# Recognition of a Pedobacter HPt domain-containing protein by a nanobody

The target was an HPt domain-containing protein from Pedobacter.

Target sequence: MPQPNSYTAPEYEYIDLSYIETLSNGDLAFEKEIVEIFIDQILEDLHLLNTNFNEGNFNQLKQSAHYMLPSISILGLENKLKTELEALDTLDAPYKILKKHVHTITMVCQKARKEAISLVHTL

Starting nanobody, numbered sequentially along the chain: DVQLVESGGGLVQPGGSLRLSCAASGRGFMTLAMGWFRQAPGKEREFIGAILWIRSPIYYALSEKGRFTISRDNSKNTLYLQMNSLRPEDTAVYYCAAIALDLDTYDVKAYWGQGTLVTVSS

Predicted complex (target, then binder):
Amino acid sequence: MPQPNSYTAPEYEYIDLSYIETLSNGDLAFEKEIVEIFIDQILEDLHLLNTNFNEGNFNQLKQSAHYMLPSISILGLENKLKTELEALDTLDAPYKILKKHVHTITMVCQKARKEAISLVHTL
Amino acid sequence: DVQLVESGGGLVQPGGSLRLSCAASGRGFMTLAMGWFRQAPGKEREFIGAILWIRSPIYYALSEKGRFTISRDNSKNTLYLQMNSLRPEDTAVYYCAAIALDLDTYDVKAYWGQGTLVTVSS
């Protein structure tokens, strides 16, 4: 196997492209398309998540967290958000804890989006 | 865990067609992406193309896009590769690969099928 392309890319704090690089064999156009899709989709996902939480629609909150899973997981964010996502999936936490989890998901995804925007400029 | 099973390979004459299938099966997973690779004897594995399950159009890496078409059936968690106008240099073992999320552990893993042989011979 050739060495991974790690010599050309700095490590990102939040996003992880390793799964996508495995599937694409390092095809940069494919990676760029995936990252662009994440940039667009994650805003809508976060809006829905926060709206459902703020309105107290907890079954819909669970559903919206579930719908975020592909966007979160394709760029490796599940590594940082596993606890929060599990809590929303089971709704097994007090309101105060769920609030903290929604905030953490929002903050992590926003920072990941900023990294993704920077990354697109290099692809 | 996810299992990938390719089918549809075989012997075909130049100019012929084959349709490969790759079915993903298992419990408690969400498919994130699936793709096709091939490896001819003595050569490195070659990326053919992939599709994102989540909202994305099909992406093809091969310069011969007009001959090969990737498609999916989400209800069956199945990926397809339609190959037309086959040539002897298309002879290879064709592999299916998938990236999937385990819904119990939230781990993402890559999975590979065992491959299906395509032989194009006059």

All structures and binding effects described here are model predictions, and experiments might show something different.

## 1. Y106V

According to the prediction, the Y106V mutant bound the target worse than the parent sequence, here the starting nanobody. In CDR3, the tyrosine had rested against target K82, L85 and E86. Valine kept K82 and met E78 but fell short of the other two, suggesting that this helical surface needed the reach of the ring. Binder Y59 also lost its hydrogen bond to target D27. Tyrosine was retained.

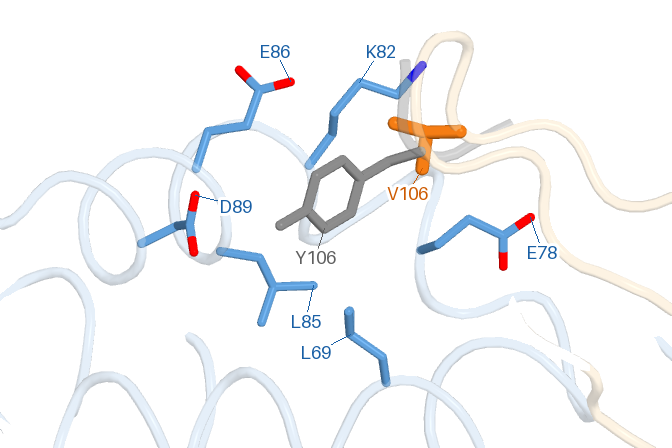
Y106V, with the old side chain in gray, the new one in orange, and target residues including E78, K82, L85 and E86 in blue. Each close-up shows one of several predicted models, with close polar atoms joined by dashes; the description keeps to bonds found in a majority of the models.

## 2. A110F

Relative to the parent sequence, A110F strengthened the predicted association. This CDR3 alanine had only grazed target T22, whereas phenylalanine lay against both Y19 and T22. The ring probably buried nonpolar surface that a methyl group left uncovered. A110F became part of the parent sequence.

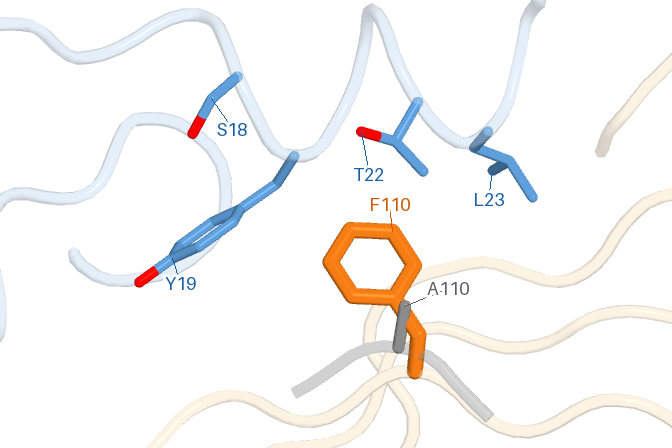
A110F beside target S18, Y19, T22 and L23.

## 3. V108Y

With V108Y, the modelled association seemed to deteriorate sharply. In CDR3, tyrosine preserved the contacts of valine with target Y19 and E78 and added S73, while binder F110 moved from target Y19 to L23 and binder M30 lost target H66. A rigid ring may have fitted poorly, but these changes did not readily explain so large a loss. The mutation was discarded.

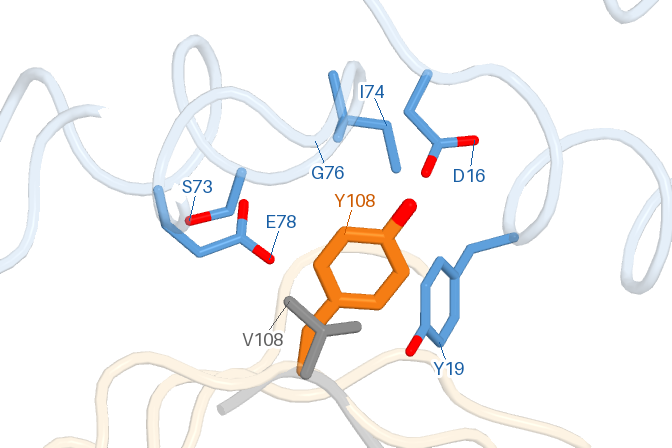
V108Y among target D16, Y19, S73 and E78.

## 4. T105S

The T105S mutant was predicted to bind about as well as the parent sequence. Threonine and serine alike only brushed target K82, so the methyl group of this CDR3 residue apparently contributed little. Binder F110 again exchanged target Y19 for L23, this time at no evident cost. The parent sequence stayed as it was.

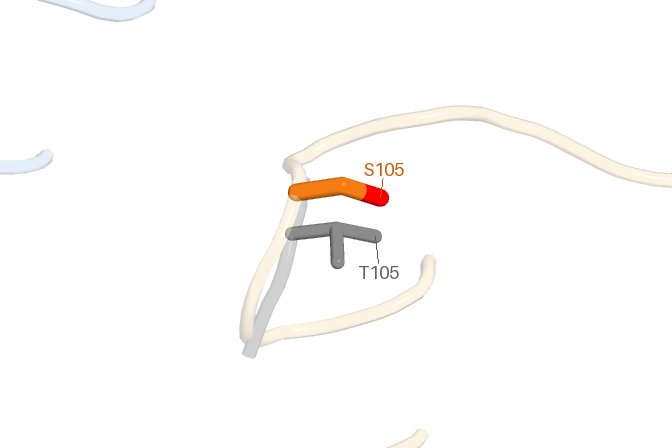
T105S, with no target residue near enough to be drawn.

## 5. S56G

Relative to the parent sequence, S56G did not appreciably alter the computed association. The CDR2 serine had been at the edge of contact with target I37 and Q41, and glycine remained marginally near Q41. There was seemingly little interaction to lose, and the mutation was not adopted.

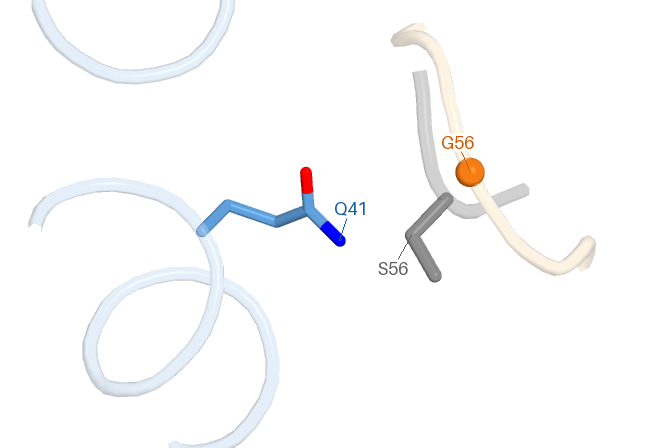
S56G near target Q41.

## 6. D107P

With D107P, the predicted association appeared to weaken. The CDR3 aspartate had formed a salt bridge with target K82, whereas proline found no lasting partner. Loss of the charge pair was one plausible cause, although proline also restricts the backbone and may have disturbed the loop: neighbouring Y106 lost contact with target L69. Aspartate was kept.

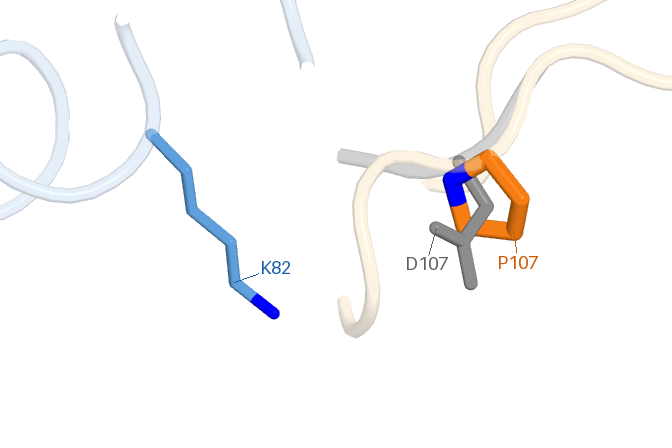
D107P near target K82.

## 7. M30D

According to the prediction, the M30D mutant bound far worse than the parent sequence. The CDR1 methionine had lain across target H66, L69 and P70, a largely nonpolar patch. Aspartate made no stable contact, and the nanobody shifted, drawing its L32 away from target P70 and S73 and bringing its W53 against target I37, F38 and Q41. The patch presumably could not repay the cost of stripping water from a carboxylate. Methionine remained.

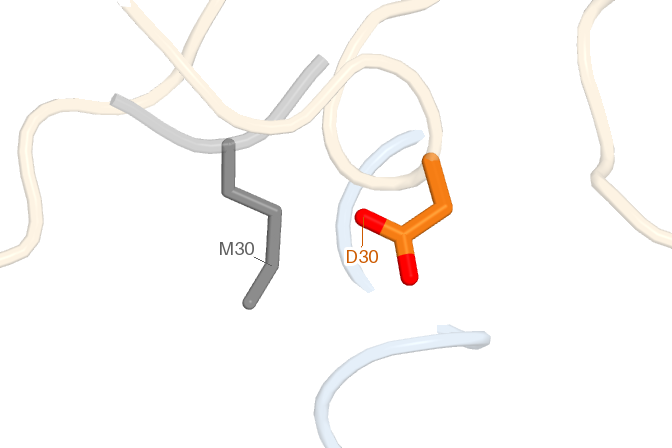
M30D, with the old binder superimposed on the new pose and no target residue close enough to be drawn.

## 8. T105A

Compared with the parent sequence, T105A left the predicted association essentially unchanged. Where threonine had scarcely met target K82, alanine formed a backbone hydrogen bond to it, while binder D107 lost its salt bridge to the same lysine. These changes may have offset each other. As with serine, the threonine side chain seemed dispensable, but the mutation was not carried forward.

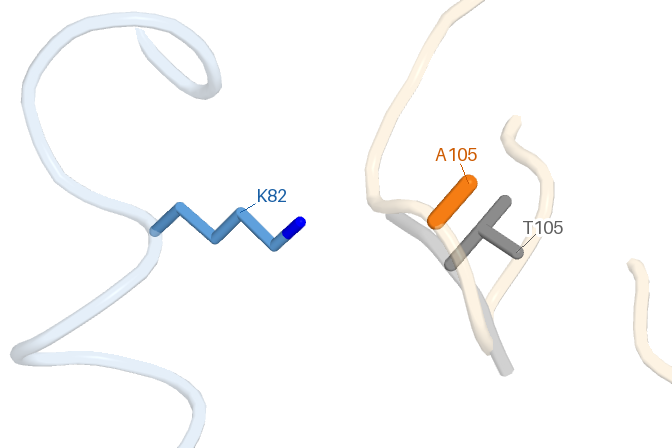
T105A beside target K82.

## 9. L101G

With L101G, the computed association seemed to deteriorate. The CDR3 leucine had leaned on target L69, and glycine had no persistent contact. Removing this hydrophobic pairing probably accounted for the loss, perhaps together with greater loop flexibility. Leucine was retained.

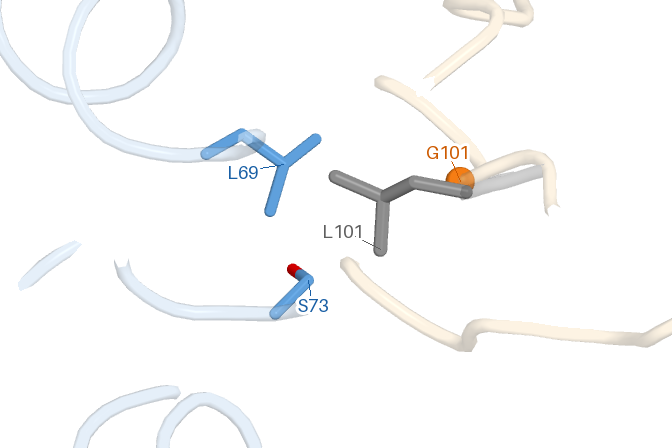
L101G opposite target L69 and S73.

## 10. V108R

The V108R mutant was predicted to bind far better than the parent sequence. Valine had simply rested against target Y19 and E78. Arginine kept those contacts, extended to S73 and G76, formed salt bridges with D16 and E78, and made a backbone hydrogen bond to Y19. Since tyrosine had fared poorly here, bulk alone was an unlikely explanation. A flexible chain ending in a positive charge appeared to suit the two target carboxylates. V108R joined A110F in the parent sequence.

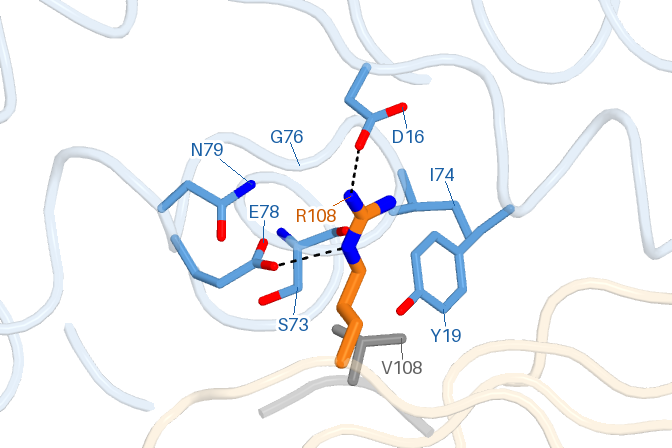
V108R among target D16, Y19, S73, G76 and E78.

## 11. G35W

Relative to the parent sequence, G35W greatly weakened the modelled association. Glycine, at the end of CDR1, had hardly reached target L23. Tryptophan engaged that leucine, but binder F37 in the framework lost its hold on target L23, S24 and N25. The indole had probably wedged apart surfaces that already fitted closely, and glycine was kept.

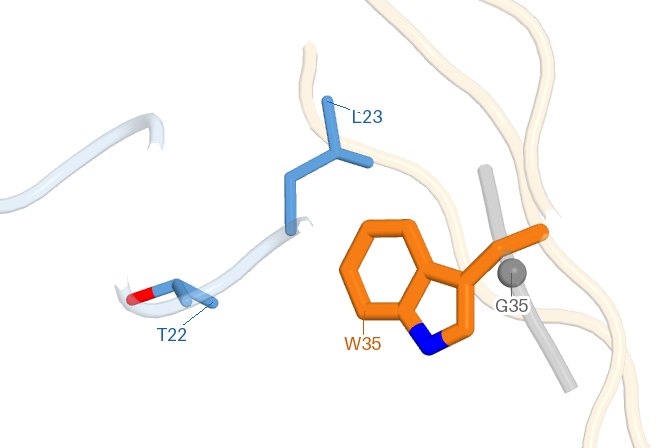
G35W beside target T22 and L23.

## 12. S56P

With S56P, the predicted association seemed to hold. A glancing contact with target I37 gave way to an equally faint one with Q41. Nearby, binder I58 and Y60 gained contacts with target I37 and F30, respectively, while binder Y59 lost its hydrogen bond to target D27. Position 56 thus appeared tolerant of both glycine and proline. The parent sequence kept serine.

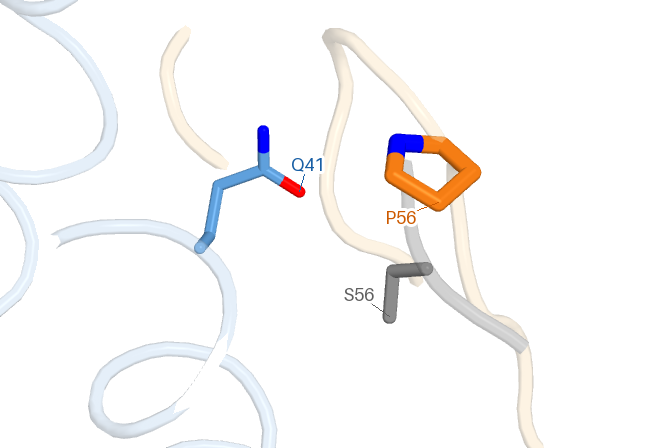
S56P near target Q41, with the old binder superimposed on the new pose.

## 13. P57H

According to the prediction, the P57H mutant bound better than the parent sequence. The CDR2 proline had only skimmed target E33 and I37. Histidine formed a hydrogen bond with E33 and settled against I37, so its polar ring plausibly suited this boundary between charged and nonpolar surface. The loop also repacked, with binder I54 replacing L52 against target I37 and I74. P57H was carried forward.

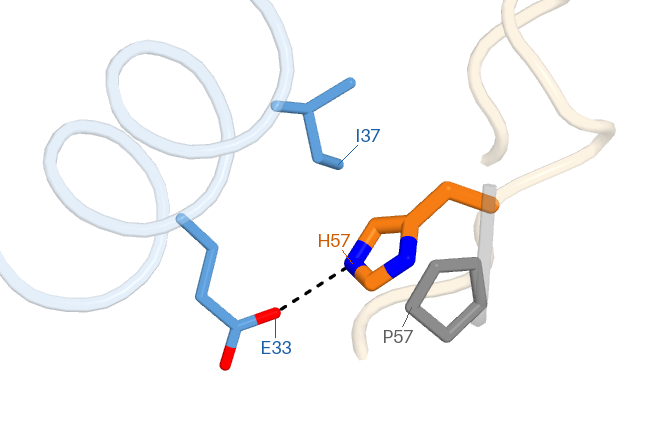
P57H beside target E33 and I37.

## 14. I99A

Relative to the parent sequence, I99A severely weakened the predicted association. The CDR3 isoleucine had nestled against target Y19, I20 and L23, of which alanine reached only Y19. Binder F37 also parted from target L23 and S24. Truncation likely left a gap in a central hydrophobic cluster, and isoleucine was retained.

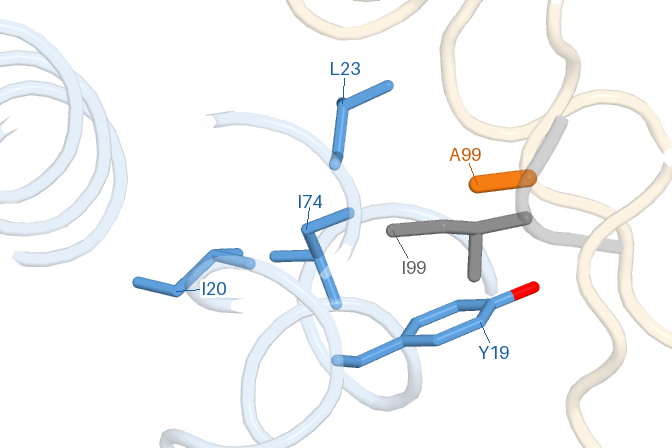
I99A among target Y19, I20, L23 and I74.

## 15. Y59F

With Y59F, the modelled association appeared to hold. In CDR2, phenylalanine gave up the hydrogen bond to target D27 but preserved the ring contacts with D27, A29, F30 and E33. The hydroxyl seemed to add little, perhaps because water could satisfy the aspartate equally well. The mutation was not adopted.

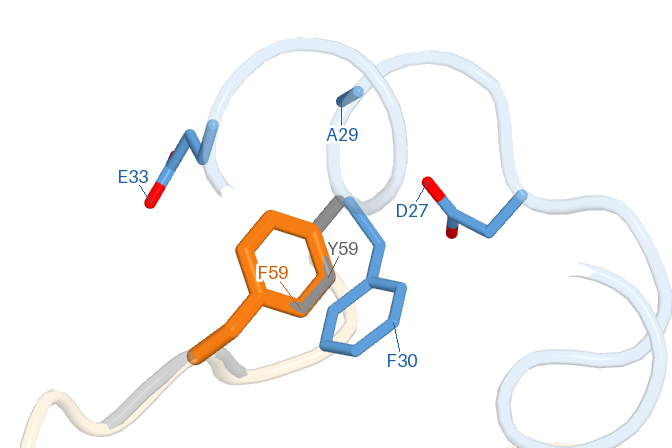
Y59F against target D27, A29, F30 and E33.

## The resulting nanobody and the preferences of the target

The best design was A110F + V108R + P57H, which was predicted to bind far better than the starting nanobody, through a confidently modelled interface.

Final sequence: DVQLVESGGGLVQPGGSLRLSCAASGRGFMTLAMGWFRQAPGKEREFIGAILWIRSHIYYALSEKGRFTISRDNSKNTLYLQMNSLRPEDTAVYYCAAIALDLDTYDRKFYWGQGTLVTVSS

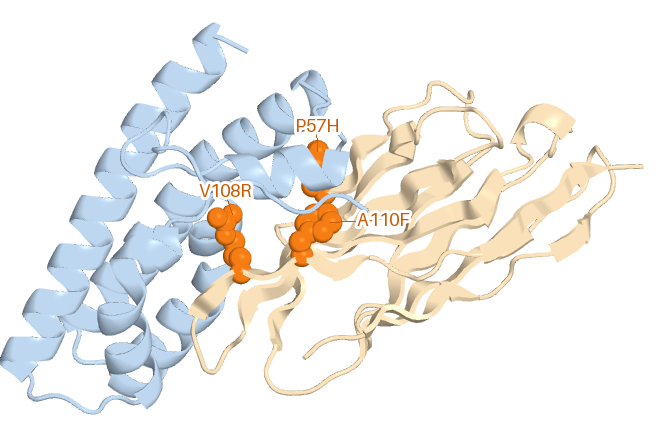
The final complex, with the target in pale blue, the nanobody in pale orange, and side chains that differ from the start as orange spheres.

The predictions favored a binder that covered the nonpolar faces of the target helices. This called for substantial hydrophobic side chains at binder position 30, against target H66, L69 and P70; at 99, against Y19, I20 and L23; and at 101, against L69. Aromatic rings were preferred to smaller groups at binder position 106, along target K82, L85 and E86, and at 110, beside Y19 and T22. Polar residues were favored where they had complementary partners: above all binder R108 with target D16 and E78, then H57 with target E33 and, less certainly, D107 with target K82.

Binder positions 56 and 105 tolerated the substitutions tried, and Y59 could spare its hydroxyl. The predictions disfavored trimming the hydrophobic anchors or introducing a carboxylate at binder position 30, a bulky residue at 35, proline at 107 or tyrosine at 108.